The starting design is a 77-residue minibinder whose three helices and connecting loop lie against the strands and N-terminal tail of its target, side tail fibre-repeat-2 of bacteriophage lambda Stf. All structures and binding effects here come from computation rather than experiment.

Target sequence: MPTNYKVLGQSNPAATTATTLYTVPSATQAVVSTIVIANLTSTSATFRIAVRVAGATLANSQYVAYDITVGASDSTALTLGVTLGATDVITVYASTANLTFTAFGSEIS

Starting sequence: SDTAREEFNEFLQALARMAQQANNNGGSKEFTLEELKEFADELEKLAKSGSKRLSRAAKTLLEEVEAQMEIQERQEQ

A model of the two together, with the target as the first chain:
């Protein structure tokens, strides 16, 4: 029996490259419950996560995480519990090409 | 450990592959209650076997999965 819970998006961005993790579809609200960041290598790295309302140009006011460290071969989970409206964007950034971001949550349309 | 980390990453990749496959078919993959129960079991094992930080990440996701299971079970009463 299905629930509303799913993977909203997954990304392994290129180093130092702001990359879209998830865009809320039209006529949809999304609850982003958790973003898991996994470091695929033995070298520590940093990440950024921005929530861009209506896909607005990336700006410092949008960051919910900025240059946070994820240790070598480790993972970090951030519980957000944020509700996003249609066209809102989650953008991620990693200091290396070796971080994977996975967003979990629900969509209501 | 490296094994627990690899298993957690493979778990995450498997979930992402399910979502991508549904998107390729013009839909989306919403997890069933049965799938959430399976994920909770796997996350519990990973939380016990991993490094301190990995265990915390697995427990954080487990708590969210369990919350979703509880919501669904109440709706099905």
């Amino acid at each position: 029996m299905p629930t509303n819970y799913k993977v909203l998006g997954q990304s392994n961005p290129a180093a130092t490259t702001a990359t879209t993790l998830y865009t809320v579809p039209s006529a949809t609200q999304a609850v982003v419950s958790t973003i898991v960041i996994a470091n695929l290598t033995s070298t520590s790295a940093t990440f950024r996560i921005a929530v861009r309302v209506a896909g607005a140009t990336l700006a410092n006011s949008q960051y919910v995480a900025y240059d946070i460290t994820v240790g070598a071969s480790d993972s970090t989970a951030l519980t957000l519990g944020v509700t996003l409206g249609a066209t809102d964007v989650i953008t991620v950034y990693a200091s290396t090409a070796n971080l994977t971001f996975t967003a979990f949550g629900s969509e209501i349309s | 450990s490296d094994t627990a980390r690899e298993e957690f990453n493979e778990f995450l990749q498997a979930l992402a592959r399910m979502a991508q496959q549904a998107n390729n078919n013009g839909g989306s993959k919403e997890f069933t209650l049965e799938e959430l129960k399976e994920f909770a079991d796997e996350l519990e094992k990973l939380a016990k076997s991993g490094s301190k930080r990995l265990s915390r990440a697995a427990k954080t996701l487990l708590e969210e999965v369990e919350a979703q299971m509880e919501i669904q079970e109440r709706q099905e009463q």

On the binder's first helix, F8, L12 and L15 cover a hydrophobic patch around target V36 and F104. Its loop residue F31 makes backbone hydrogen bonds with target T3 and Y5, and its third helix runs from target D74 to the N-terminus. Below, residues belong to the binder unless marked as the target's, and each candidate is built on the reference, the best design so far.

## Candidate 1

F31A+A57D+T60L is predicted to weaken binding greatly, and yields no reliable pose. It removes a ring that rests on target Y5, K6 and V7, and puts a charge where A57 meets target S75 and T76. Burying aspartate may be costly, but the three swaps cannot be separated.

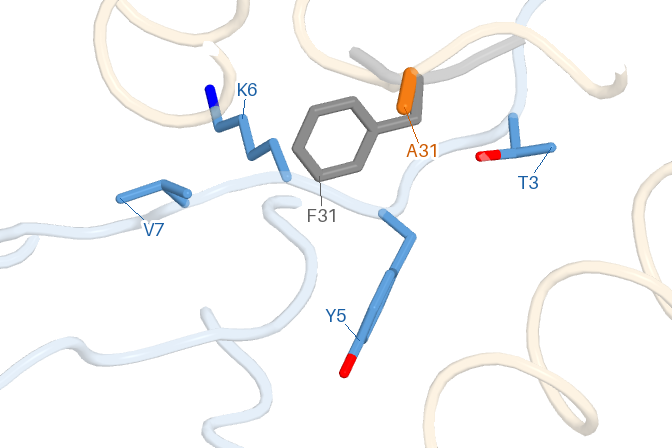
F31A overlaid on the earlier pose by target T3, Y5, K6 and V7, with the old side chain gray, the new orange and target residues blue. Only one of the repeated predictions is pictured each time, with dashes for its possible hydrogen bonds; a bond that most other predictions lack is treated as absent in the text.

## Candidate 2

K59R+T60I is predicted to be helpful and becomes the reference. Position 59 makes no lasting contact either way. Isoleucine keeps threonine's contact with target A77 while shedding the hydroxyl, which plausibly suits that nonpolar neighbour. In helix 1, F8 moves onto target S73 and D74, and F11 picks up target V36.

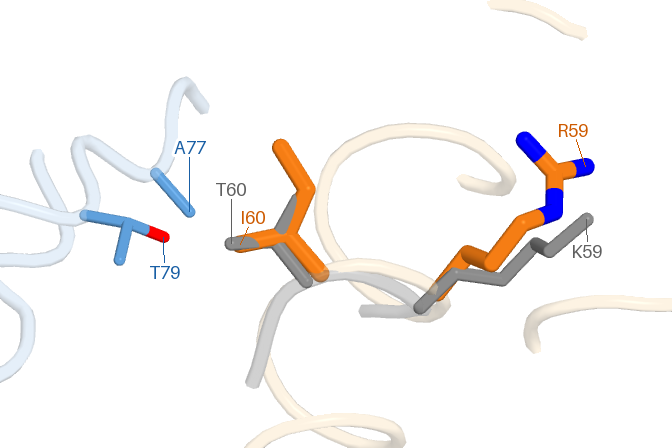
T60I and K59R with target A77 and T79.

## Candidate 3

With E30T+V65K, predicted binding is sharply reduced, and the placement is uncertain. E30 lies against target N4 and K6, while V65 grazes target Y5. Losing an acid beside lysine, or adding a charge beside the ring, could be responsible.

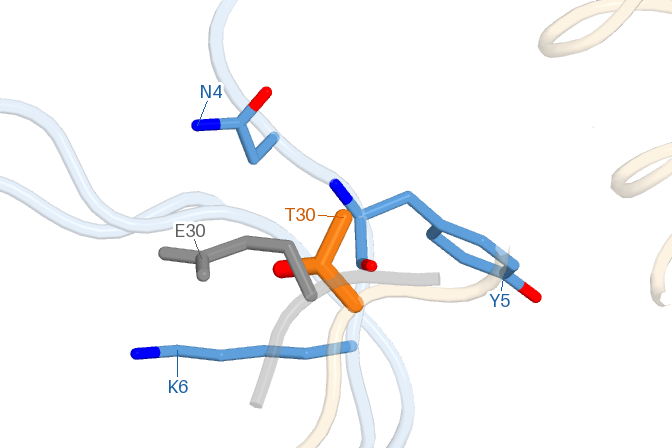
E30T overlaid on the earlier pose, with target N4, Y5 and K6.

## Candidate 4

S28D+S51N+S55A is inferior by the score. Only position 28 engages the target, trading a hydrogen bond to the backbone of target V7 for a salt bridge with target K6. The aspartate also approaches target E107, so repulsion may offset the new attraction.

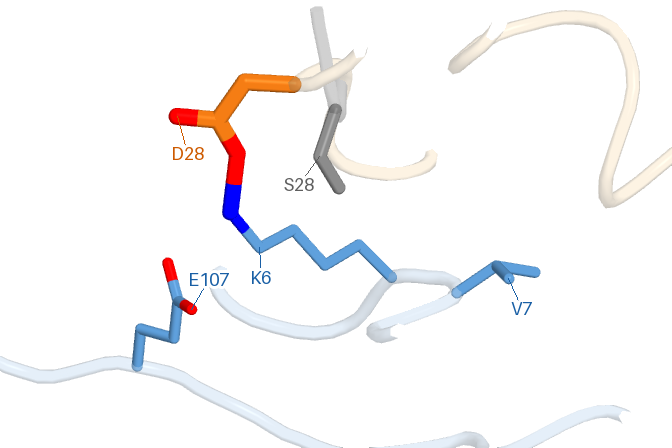
S28D with target K6, V7 and E107.

## Candidate 5

F11L+L36W is predicted to be very harmful. No dependable pose emerges, so the clues are the old contacts: F11 on target V36 and S75, and L36, in helix 2, on target Y5. Leucine may underfill the first site, or tryptophan crowd the second.

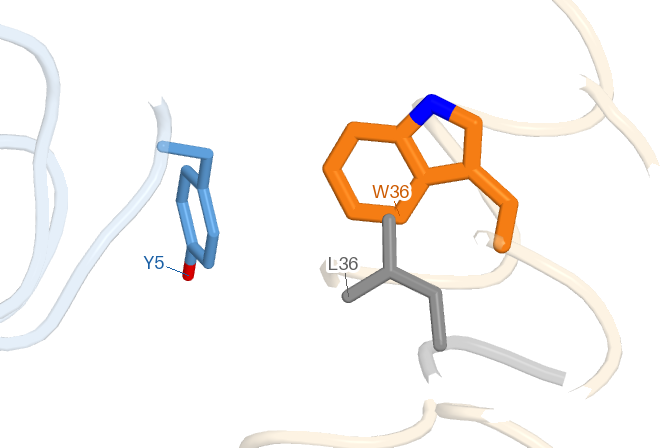
L36W beside target Y5.

## Candidate 6

The T3E+Q68H candidate is predicted to bind more weakly. Position 3 stays off the interface, and histidine rests on target Y5 just as glutamine does. The contacts do not explain the loss.

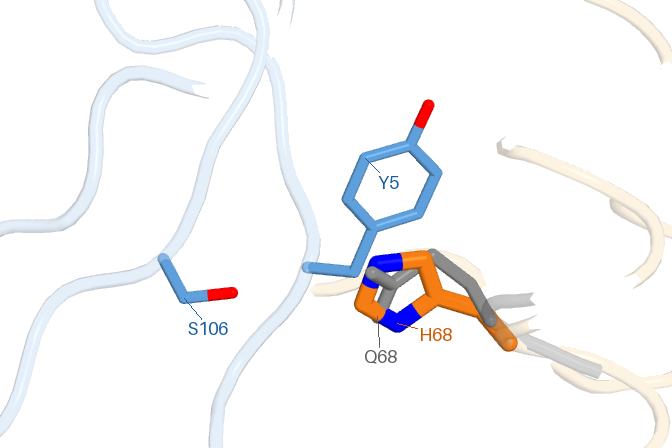
Q68H with target Y5 and S106.

## Candidate 7

L15A+A19V is far inferior by the score and leaves the pose unresolved. L15 covers target V36 and F104, so trimming it probably opens a hydrophobic gap. A19 only brushes target V7 and Q10, and valine, less comfortable in helices, may add a cost.

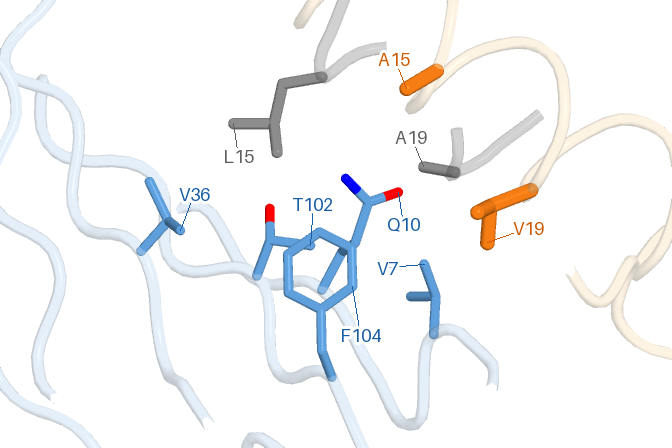
A19V and L15A overlaid on the earlier pose, with target V7, Q10, V36, T102 and F104.

## Candidate 8

Predicted binding is much reduced by A19L+R53N+Q75E. L19 presses more fully on target V7 and Q10, N53 stays on target D74, and E75 skims the target's N-terminus. Meanwhile L15 loses target V36 and A57 loses target S75. These small shifts offer no clear explanation for so large a drop.

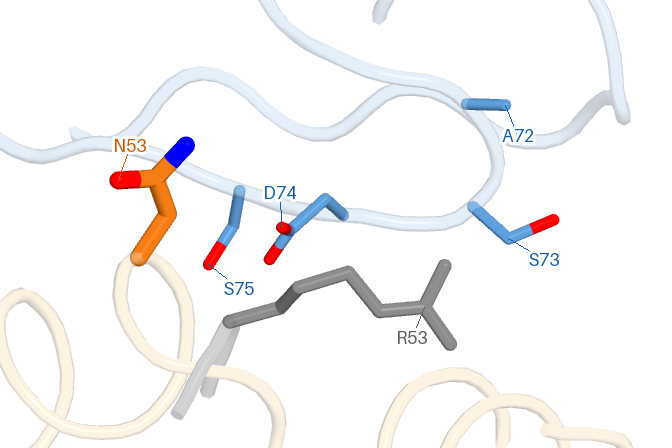
R53N with target A72, S73, D74 and S75.

## Candidate 9

M18L+V65Q is predicted to weaken binding severely, with no trustworthy pose. The flexible M18 lies on target F104, where branched leucine may fit less well. As in candidate 3, V65 turns polar beside target Y5, which hints at a nonpolar preference.

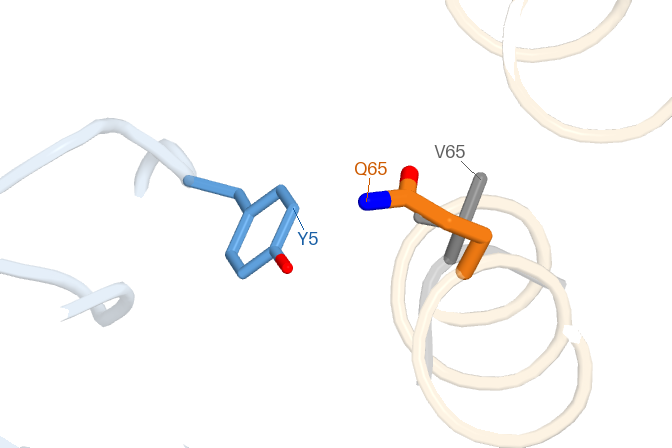
V65Q overlaid on the earlier pose beside target Y5.

## Candidate 10

F8L+F31A+R53N is predicted to strengthen binding, and all three swaps carry forward. L8 keeps only target S73 from phenylalanine's wider footprint. A31 gives up the ring's packing but retains the backbone bond to target Y5 and adds backbone bonding to target T3. N53 gains a hydrogen bond to target D74, while F39 reaches target F104 and L61 reaches target T34.

Smaller side chains may let the binder settle differently. Both F31A and R53N appear in earlier losing candidates, so a poor combination does not condemn each member.

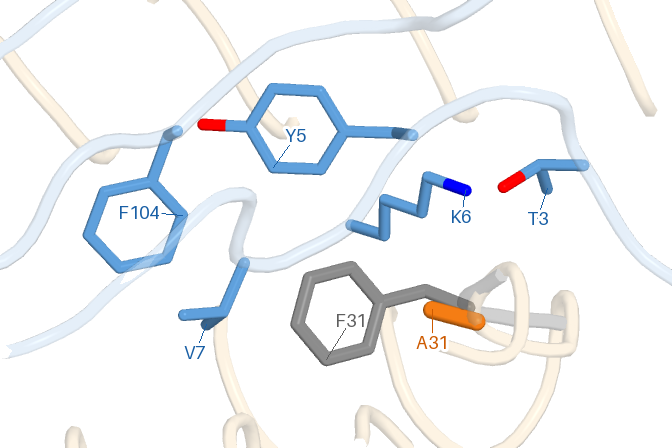
F31A with target T3, Y5, K6, V7 and F104.

## Candidate 11

S28D+A57G is predicted to be strongly harmful. S28 hydrogen-bonds to target K6, whereas aspartate hardly reaches it, and the salt bridge from E30 to that lysine disappears. Glycine gives up alanine's packing on target T76 and may also loosen helix 3.

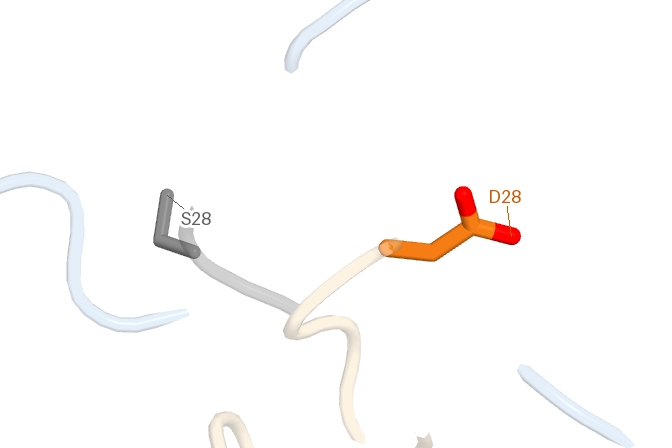
S28D, with the old binder overlaid on the new pose.

## Candidate 12

With L8F+A22Q+Q75E, the design is predicted to bind far more weakly. Yet each new side chain gains contact: F8 spreads to target A38, N39 and D74, Q22 meets target K6 and V7, and E75 bonds to the backbone of target T3. Losses elsewhere may outweigh this, as M18 leaves target F104 and E30 loses target T3 and its salt bridge to target K6, but the cause is unclear.

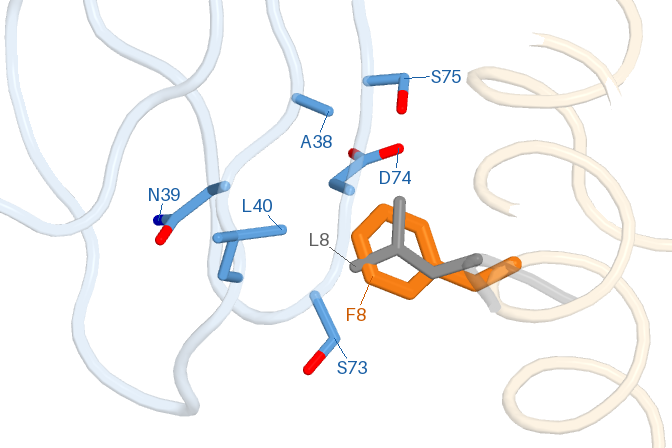
L8F with target A38, N39, L40, S73, D74 and S75.

## Candidate 13

A19Y+S28G+Q72R is much inferior by the score and cannot be placed with confidence. Tyrosine may be too bulky against target V7, consistent with the losing candidates that carry valine or leucine there. Glycine also removes the hydroxyl that bonds to target K6, and arginine adds charge beside target T3.

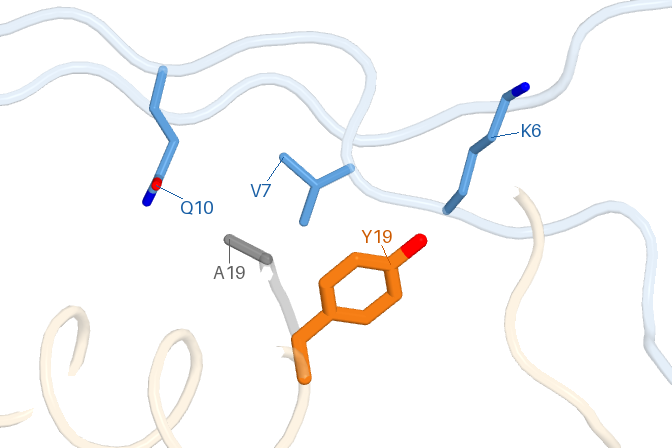
A19Y overlaid on the earlier pose, with target K6, V7 and Q10.

## Candidate 14

Predicted binding is improved by N9E+A22Q+A57V, which becomes the reference. Where alanine meets only target T76, V57 nestles among target V36, S75, T76 and A77, apparently filling spare room. E9 makes a new contact with target L40. Q22 extends alanine's faint touch on target V7 into a hydrogen bond with its backbone, and lies along target K6. Any of these may contribute, though A22Q is not enough to rescue candidate 12.

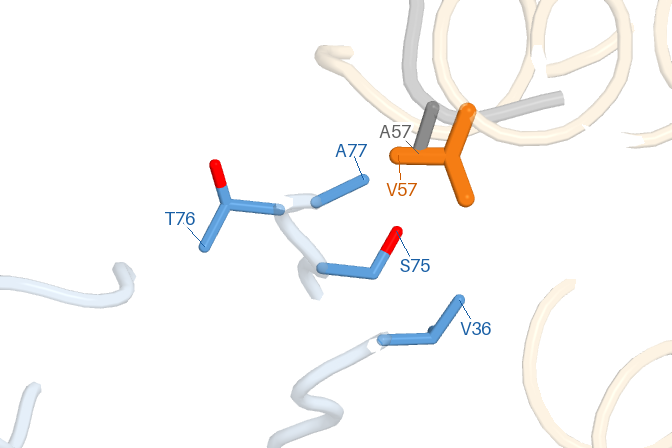
A57V with target V36, S75, T76 and A77.

## Candidate 15

A4Y+L12A+R56Q is predicted to weaken binding markedly. L12 covers target A38 and L40, and alanine reaches neither; E9 and L15 also lose contacts. Positions 4 and 56 are marginal to the interface before and after, so the missing leucine is the likeliest cause.

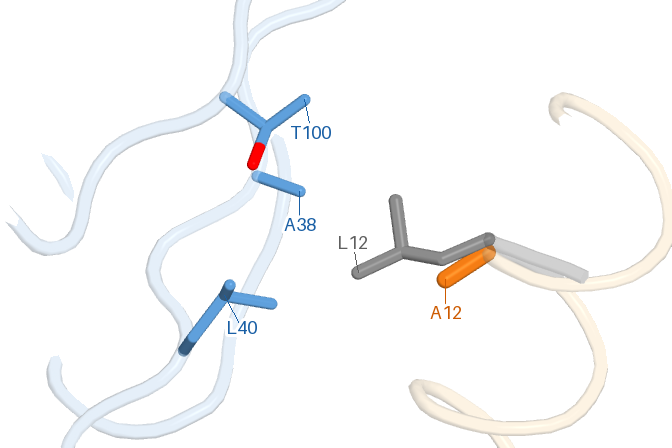
L12A with target A38, L40 and T100.

## Candidate 16

For E30N+V57L+E64L, predicted binding is greatly reduced, and no convincing pose remains. Leucine cannot replace the hydrogen bonds from E64 to target Y5, S33 and T34. L57 may also overfill valine's niche, while the effect of N30 near target N4 is unknown.

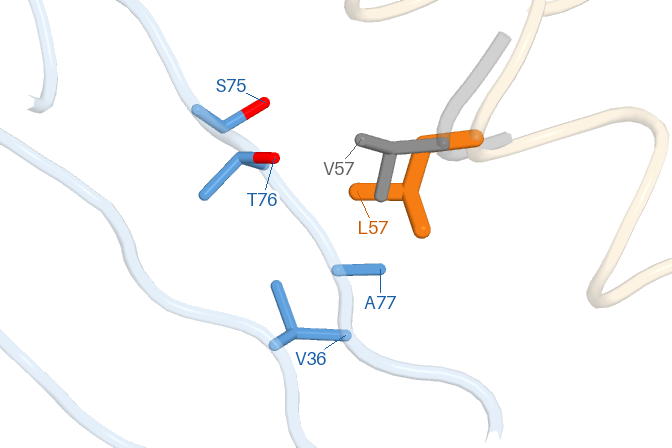
V57L with target V36, S75, T76 and A77.

## Candidate 17

L8M+F11S+L61Y is predicted to be highly harmful, leaving the binding mode uncertain. F11 and L61 both cover target V36, and L61 also meets target T34 and F104. Serine probably uncovers this patch and tyrosine may crowd it, obscuring any effect of methionine near target L40.

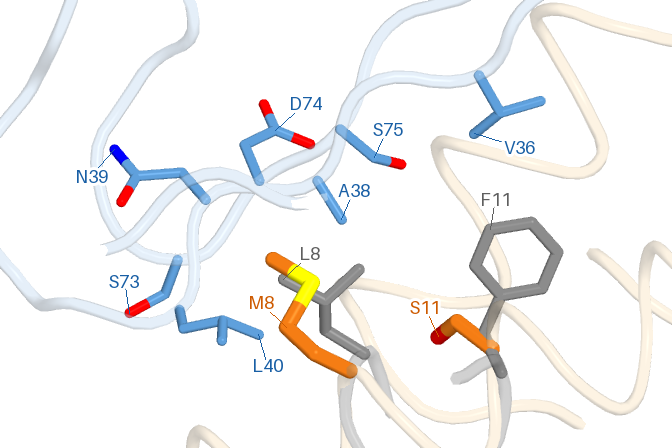
L8M and F11S with target V36, A38, N39, L40, S73, D74 and S75.

## Candidate 18

The E30V+L36M+M69I candidate is predicted to bind more weakly. V30 keeps the contact with target N4 and position 69 stays off the target, but M36 only grazes target Y5, which leucine covers. Farther away, hydrogen bonds from K52 to target A72 and from the N53 backbone to target D74 disappear, suggesting a shift in seating.

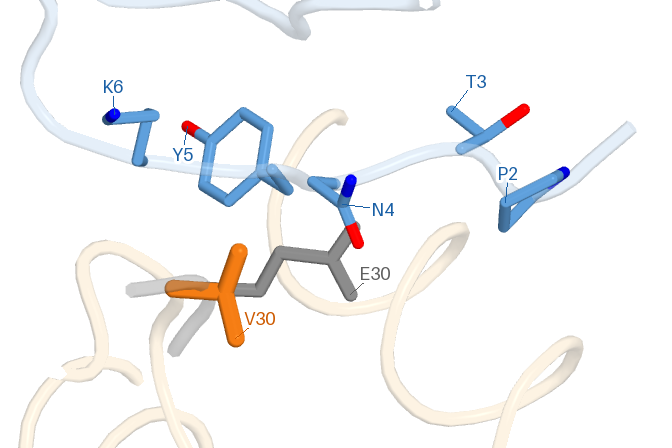
E30V with target P2, T3, N4, Y5 and K6.

## The resulting design

Candidate 14 is the best overall, carrying F8L+N9E+A22Q+F31A+R53N+A57V+K59R+T60I. It is predicted to bind far more tightly than the start, with a confidently modelled interface.

Final sequence: SDTAREELEEFLQALARMAQQQNNNGGSKEATLEELKEFADELEKLAKSGSKNLSRVARILLEEVEAQMEIQERQEQ

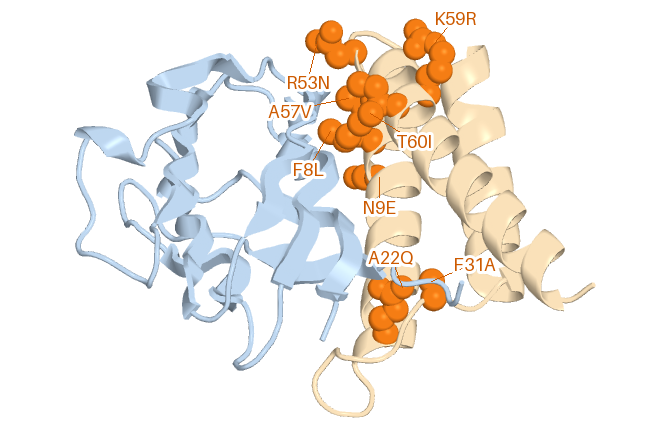
The final complex, with the target pale blue, the binder pale orange and side chains that differ from the start as orange spheres.

Because the swaps come in groups, preferences at single positions are inferences. The predictions favor a hydrophobic centre, with F11, L12, L15, F39 and L61 covering target V36, A38, L40 and F104, and L36 on target Y5. Along the target strand from S75 to T79, they favor branched nonpolar side chains, valine at 57 and isoleucine at 60.

Around this centre, they favor well-placed hydrogen bonds: Q22 and S28 to target V7 and K6, the backbone of residue 31 to target Y5, N53 to target D74, and E64 to target Y5, S33 and T34. They disfavor designs that shrink positions 11, 12 or 15, enlarge A19, put bulky rings at 36 or 61, place aspartate at 28 or 57, make 64 nonpolar or make 65 polar.